Engineer: What stands out at this site on the target, a bacterial copper efflux regulator of the MerR family?

Analyst: A tyrosine on one of its helices, with arginines and leucines nearby. Every structure and outcome here is a computed prediction, and none is an experimental measurement.

Engineer: The target sequence is MTYFTIGKLSRALGIRPDTIRYYERNGLLPPPARSSAGYRTYGDADLERVRFIRKGQQLGFTLREIGSLLDLRASDTATTADVLAITESKINEATTRIDDLTRIKTALSALSAQCSIDIPIADCPILAHLASIPRGSPPGDGDPHAARAVKASI

The starting design, a 70-residue minibinder, is GGLFDKLSEDVQKIFDEAIMDSYNLGILFVSLMERLKKSGLASEDTLNRVKSIYLKSSNMDDFIYYLHND

Predicted starting complex, target first:
């Protein structure tokens, strides 16, 4: 039987202890066993569970979605239909992001085609387009385009 | 101490829920700022600290780390 301290588990997984504590606080890991001295102890099941969480993140699942997958895996009554529902929702999100990126690519290509080499910067249509004030509604909060713009503007 | 430990329980829950609902750092940042502003519970200093943490983070693990240790 293998026992890990939080430090050993962290090193075995290549993740920070703060992330492991987050998983515990939010129900992604069960409350750990405690040593006689009161510190957290972990076993091979905890190692496997964190690896499952990390693989899910690599595929673009949120931690809440991974929690649902973990619950389904432990369920006596769940079927593959339950897992497929979560996965199909994720595929639909990915499709939407691809469509949005495709629209951005198309818009940039069109602007690039308008910009002649060796003209004064003041005449650049790309910079003029970016400087224009949109007529109508401002960009929506929570838009993936807004997330990238916010990081660039900070 | 980092920022997280100094926040009220209600604000800490906002952070934890935003992290739970995000799949990457960019979505986390936008969602978290929106939630904090809508709550009315986060000070301007807190909002500025979240921006600082975001800018130095490369991923959600970094964000969680700096949230607790910055």
């Amino acid at each position: 039987m293998t026992y890990f301290t939080i430090g050993k588990l962290s090193r075995a997984l290549g993740i920070r202890p703060d992330t492991i504590r987050y998983y515990e606080r939010n129900g992604l890991l069960p409350p750990p066993a405690r040593s006689s001295a009161g510190y957290r102890t972990y076993g091979d099941a905890d190692l496997e569970r964190v690896r499952f969480i990390r693989k899910g993140q690599q595929l673009g699942f949120t931690l809440r979605e991974i929690g649902s997958l973990l619950d389904l895996r432990a369920s006596d009554t769940a079927t593959t239909a339950d897992v497929l529902a979560i996965t199909e929702s994720k595929i639909n999100e990915a499709t939407t992001r691809i469509d949005d990126l495709t629209r951005i690519k198309t818009a940039l290509s069109a602007l690039s085609a308008q910009c002649s080499i060796d003209i004064p910067i003041a005449d650049c249509p790309i910079l003029a387009h970016l400087a224009s004030i949109p007529r109508g509604s401002p960009p929506g909060d929570g838009d993936p385009h807004a997330a990238r713009a916010v990081k660039a503007s900070i | 101490g980092g920022l997280f430990d100094k926040l009220s329980e209600d604000v800490q829950k906002i952070f934890d829920e935003a992290i739970m609902d995000s799949y990457n750092l960019g979505i986390l940042f936008v969602s978290l700022m929106e939630r904090l502003k809508k709550s009315g519970l986060a000070s301007e200093d807190t909002l500025n600290r979240v921006k600082s943490i975001y800018l130095k983070s490369s991923n959600m693990d970094d964000f969680i780390y700096y949230l607790h240790n910055d």

How do they meet?

Analyst: That tyrosine is the target's Y22, contacted by binder D16, I19 and M20 from helix 1 and I64 from helix 4. Binder aspartates pair with the target's R16, R25, R54 and R64. This design is our first baseline.

Engineer: What does Y65D do, in the binder's helix 4?

Analyst: It is expected to hurt badly. Binder Y65 packs against the target's R16, and the mutant has no reliable docked position. Aspartate could in principle pair with arginine, but it probably cannot replace the broad surface of a ring.

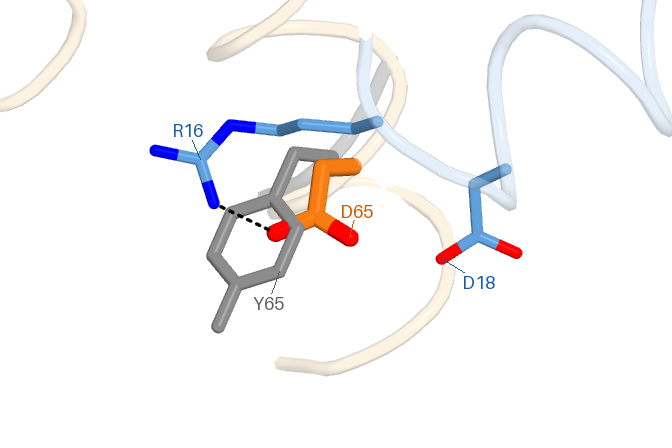
Y65D beside target R16 and D18, with the old side chain gray, the new one orange and target residues blue. Throughout, dashed lines are the polar contacts of just the one model drawn; only those that persist from model to model count as bonds in the text.

Engineer: How about Y23F/L25F/D61S?

Analyst: This should hurt a great deal, and the binder's placement becomes uncertain. In the baseline, binder Y23 hydrogen-bonds to target R97, while binder D61 hydrogen-bonds to target T19 and forms a salt bridge with R54. The changes remove that hydroxyl and that charge, and enlarge helix 2's L25, which has no regular target contact. Any of them could be responsible.

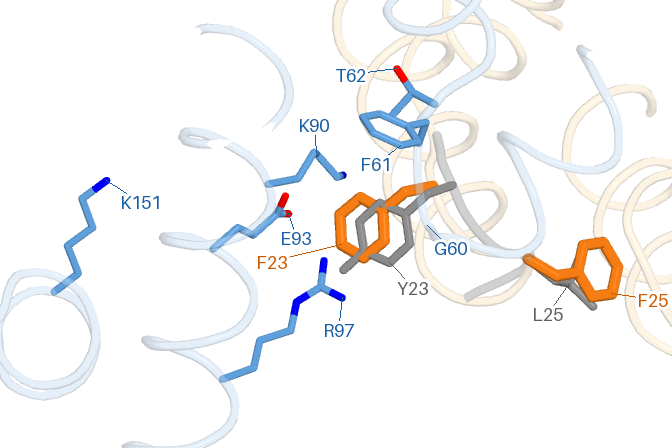
Y23F and L25F, shown with target residues including G60, F61, T62 and R97.

Engineer: And I19F, in helix 1?

Analyst: It is expected to help, so it joins the baseline. Both side chains rest on target Y22, but a ring plausibly fits another ring better. The neighbours adjust too: binder F4 and H68 now reach Y22, D16 trades packing there for a hydrogen bond, and M20 lets go of it.

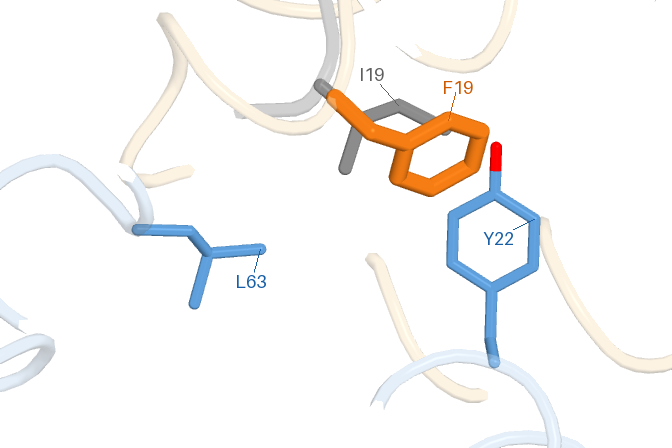
I19F with target Y22 and L63.

Engineer: What happens with H68F, in helix 4?

Analyst: The prediction is that it helps, and we keep it. Like the histidine, binder F68 lies against target Y22. With the partner unchanged, the gain may come from a less polar ring that is easier to bury.

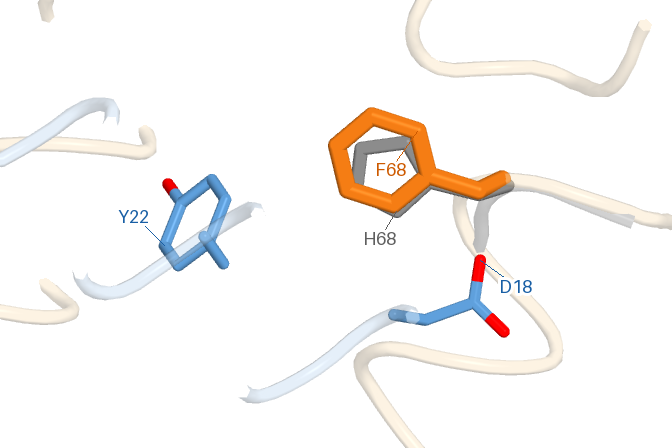
H68F with target D18 and Y22.

Engineer: What about F4R, in the binder's opening loop?

Analyst: Expect it to hurt severely. Binder F4 sits against target Y22 and R25. Arginine still reaches Y22 but brings a positive charge close to R25, and binder D16 loses its salt bridge to R25 and its packing on R25 and N26. Repulsion is a likely cause.

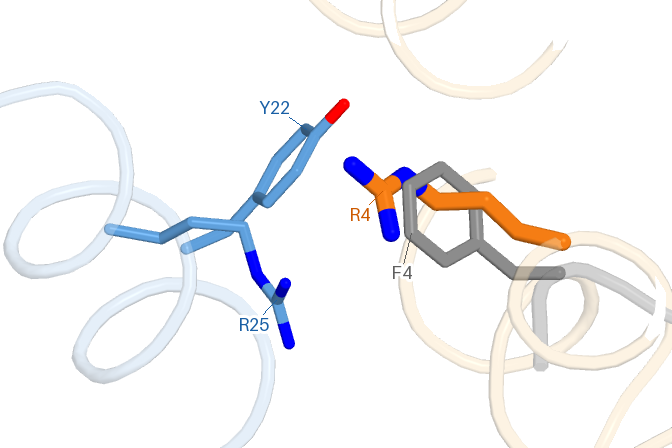
F4R with target Y22 and R25, the old binder laid onto the new pose.

Engineer: Does I64L, in helix 4, matter?

Analyst: It should make little difference, so I64 stays. Leucine keeps the isoleucine's contacts with target T19 and Y22 but drops D18. Elsewhere, binder D16 gains a backbone hydrogen bond to Y22, and binder Y23 loses its bond to target R97. Either branched hydrocarbon seems adequate here.

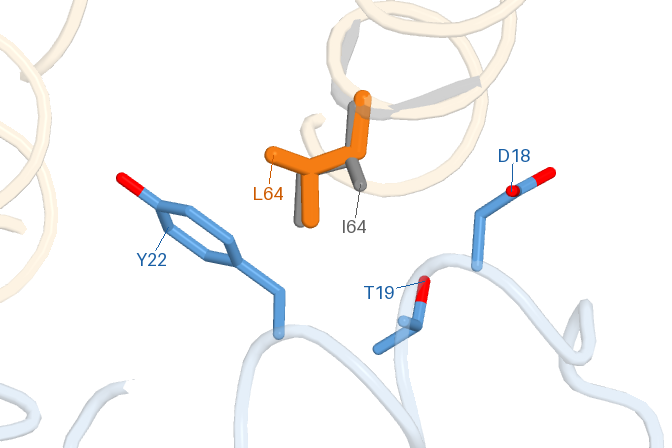
I64L with target D18, T19 and Y22.

Engineer: How does S22L/Y23E/F68Q fare?

Analyst: It is expected to hurt heavily, with no dependable pose. Binder S22, in the loop after helix 1, makes a backbone hydrogen bond with target L63. Binder Y23 covers target G60 and T62 and bonds to R97, and F68 meets target Y22. Losing the rings or crowding the loop could each explain it.

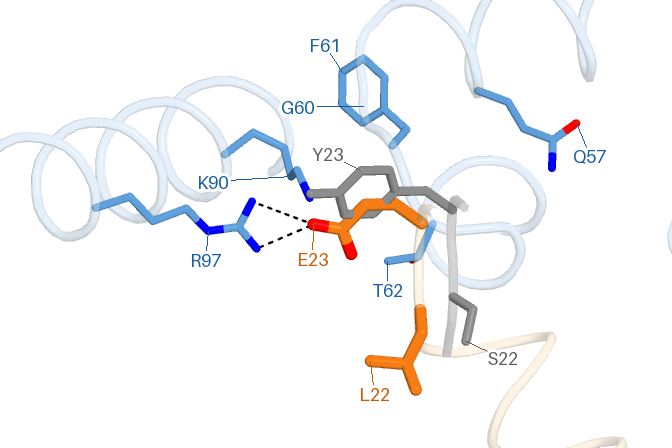
Y23E and S22L among target residues including G60, F61, T62 and R97.

Engineer: And D16N/D21N/Y65P?

Analyst: The modelling says this hurts greatly, and it cannot settle where the binder sits. The asparagines remove the charges that pair binder D16 with target R25 and binder D21 with target R64. Proline takes away the ring against target R16 and may also distort helix 4. Their separate effects are unknown.

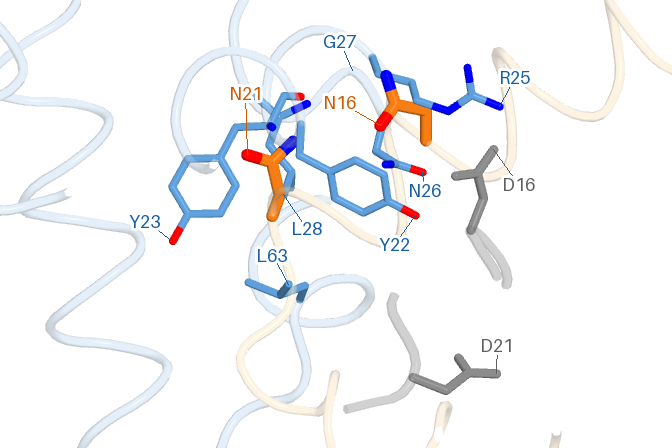
D16N and D21N with target residues including Y22, R25 and N26, the mutant laid onto the earlier design's pose.

Engineer: What is the outlook for F4D/D21G/D62E?

Analyst: It is likely to hurt a lot, and no convincing complex emerges. Binder F4 gives up the ring that meets target Y22 and R25. Glycine cannot maintain D21's salt bridge to target R64 and tends to loosen helices. D62E keeps the charge that pairs with target R16 but lengthens its reach. No single change can be blamed.

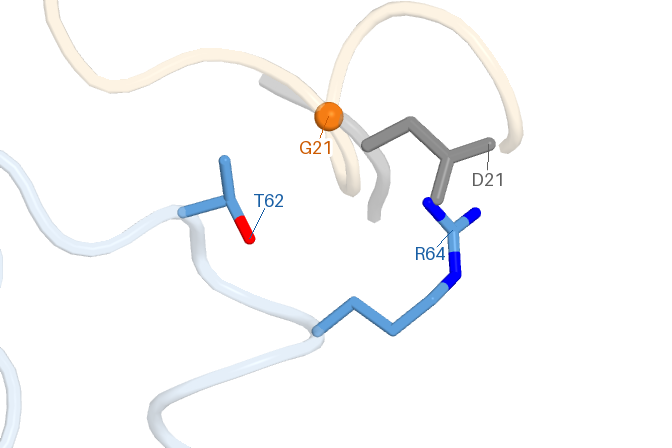
D21G with target T62 and R64.

Engineer: What comes of L28Y/L55E/S58E?

Analyst: Together they are expected to help, and all three enter the baseline. None of the old side chains holds a lasting target contact. Nor do the new glutamates, in helix 3 and the following loop, while binder Y28 in helix 2 only grazes target Y22. Elsewhere, binder F15 and D16 gain backbone hydrogen bonds to Y22, and F19 reaches target N26. Helix 1 may be seated better, but the direct contacts don't explain the gain or assign the credit.

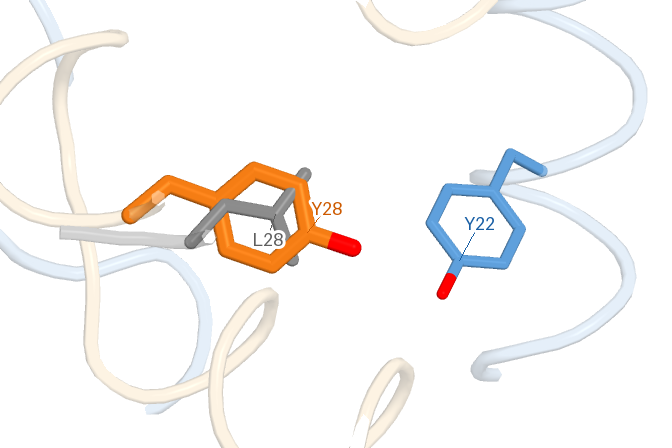
L28Y with target Y22.

Engineer: Back in helix 1, what does F19E do?

Analyst: It should hurt sharply. In this baseline, binder F19 nestles among the target's Y22, Y23, N26 and L63, and with glutamate the docking becomes unreliable. A charge is probably costly in such a largely nonpolar pocket, particularly in place of the ring that fills it.

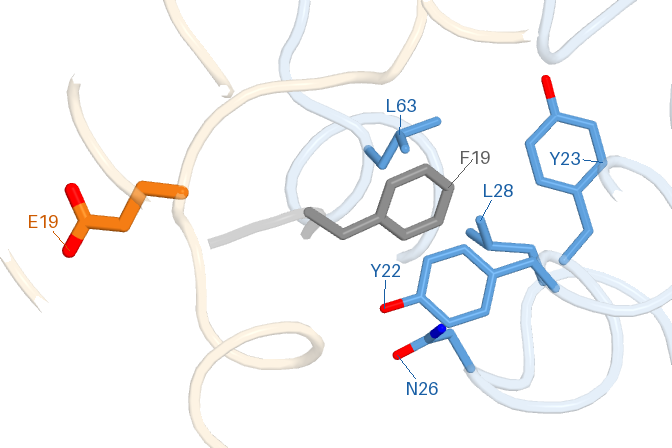
F19E with target Y22, Y23, N26, L28 and L63, the mutant laid onto the earlier design's pose.

Engineer: And F15Q/D21Y/N69S?

Analyst: That combination is expected to hurt substantially, leaving the pose in doubt. Tyrosine cannot reproduce binder D21's salt bridge with target R64, and serine may be too short for N69's hydrogen bond to target D18. Binder F15 bonds to target Y22 through its backbone, which glutamine could also do, though the ring may support the binder's fold. Every mutant that replaces D21 fares poorly, but each carries other changes.

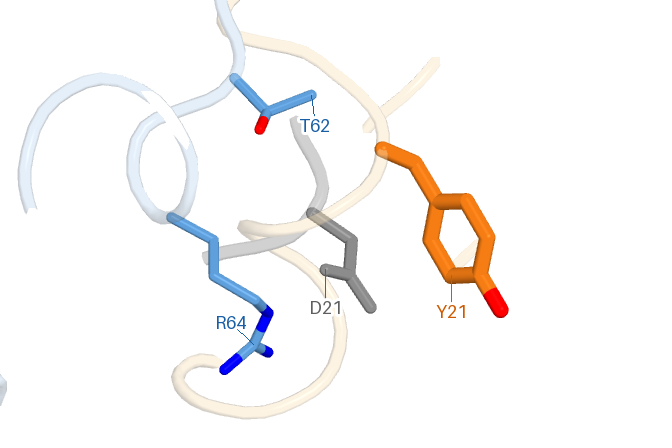
D21Y with target T62 and R64, the mutant laid onto the earlier design's pose.

Engineer: How about E17D/Y23F/E34P?

Analyst: These are expected neither to help nor to hurt, and the baseline stands. Shortening binder E17 reduces its salt bridge with target R64 to a faint contact. Binder Y23, which in this baseline no longer bonds to R97, lies on target G60 and F61. Phenylalanine keeps G60 and trades F61 for Q57, adding a backbone hydrogen bond there. Position 34, in helix 2, stays clear of the target. The hydroxyl looks dispensable here, although opposing effects could cancel.

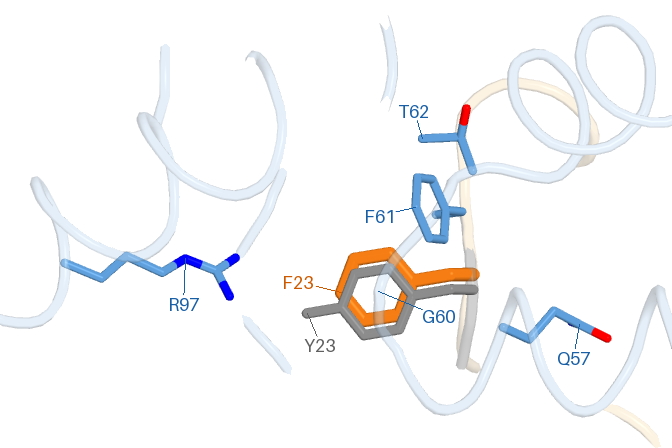
Y23F with target Q57, G60, F61, T62 and R97.

Engineer: What does F19R give?

Analyst: It is predicted to hurt considerably. Arginine still touches target Y22 and L63 but misses the target's Y23 and N26. Binder F4 also leaves Y22, and F15 and D16 lose their backbone bonds to it. With glutamate also faring poorly, the pocket appears to suit neither charge.

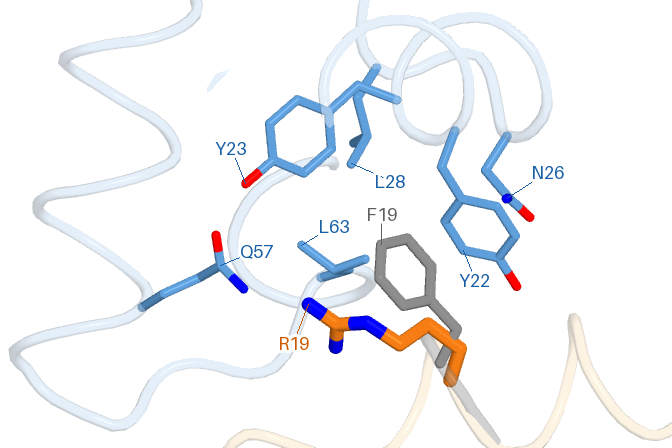
F19R with target residues including Y22, Y23, N26 and L63.

Engineer: And F19I/G26N/E34S?

Analyst: This one should hurt by a wide margin. Restoring isoleucine keeps target Y22 and L63 but gives up the target's Y23 and N26. Binder positions 26 and 34 have no persistent target contact before or after. Binder E17 loses its salt bridge to target R64 and M20 leaves target L28, despite new contacts elsewhere. The missing ring is a reasonable suspect, given the earlier gain from I19F alone, but the helix 2 changes may contribute.

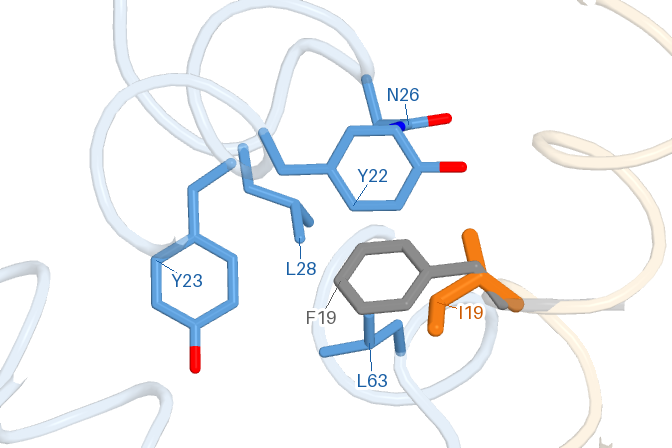
F19I with target Y22, Y23, N26, L28 and L63.

Engineer: What about D62N, in helix 4?

Analyst: Hardly any effect is expected, and D62 is retained. Its salt bridge with target R16 dwindles to a glancing contact from the neutral asparagine. That suggests this particular charge pair contributes little.

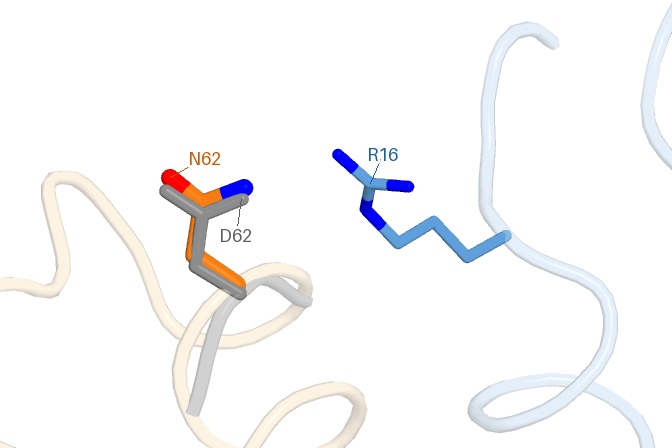
D62N with target R16.

Engineer: How does D16F/F19M/E34K do?

Analyst: It is expected to hurt markedly. Binder F16 packs against target Y22, R25 and N26, but without the aspartate's hydrogen bonds to Y22 or its salt bridge to R25. Binder M19 holds Y22 and L63 while losing the target's Y23 and N26. Position 34 remains out of contact, and binder D61 stops packing on target T19. Added nonpolar surface apparently does not make up for these losses, though the changes cannot be separated.

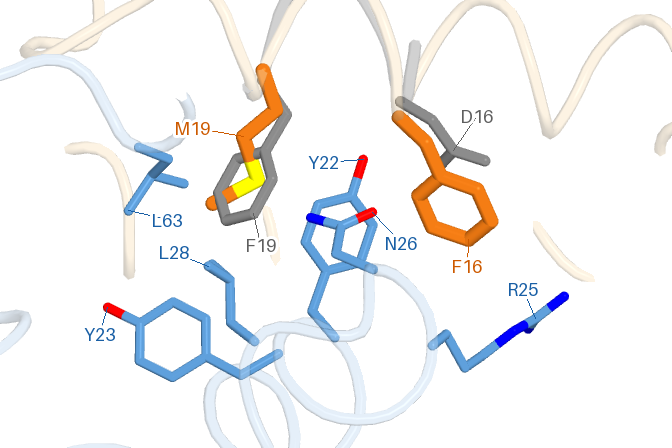
F19M and D16F with target Y22, Y23, R25, N26, L28 and L63.

Engineer: Which design comes out best overall?

Analyst: The one carrying I19F/L28Y/L55E/S58E/H68F. It is predicted to be far better than the start, with a confidently modelled interface.

Its sequence is GGLFDKLSEDVQKIFDEAFMDSYNLGIYFVSLMERLKKSGLASEDTLNRVKSIYEKSENMDDFIYYLFND

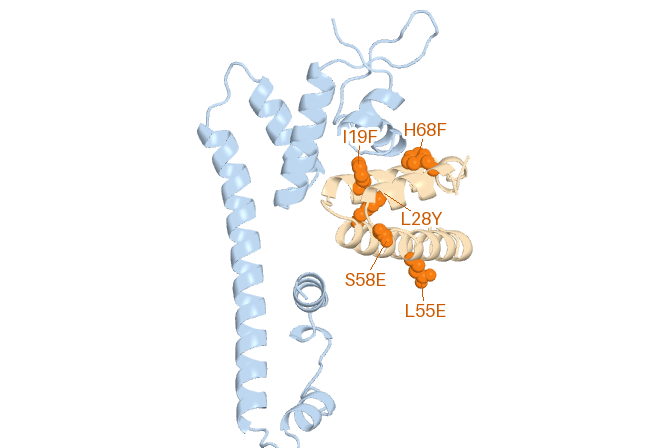
The final complex, with the target pale blue, the binder pale orange and side chains that differ from the start as orange spheres.

Engineer: So what does this target want from a binder?

Analyst: The predictions favor aromatic rings around the target's Y22. Phenylalanine at binder position 19 has the strongest support, fitting among the target's Y22, Y23, N26 and L63. F68 and F4 add further rings against Y22, position 64 accepts isoleucine or leucine, and Y65 covers target R16. Binder M20 and S22 make backbone hydrogen bonds to the target around L63, though neither is changed alone.

Around that core, the predictions favor keeping binder D16, D21 and D61 opposite target R25, R64 and R54, with the caveat that this evidence comes from combined changes. The charge on binder D62 looks optional, as may be the hydroxyl on binder Y23. They argue against either charge at binder position 19, a positive charge at position 4 beside target R25, and aspartate in place of the ring at position 65.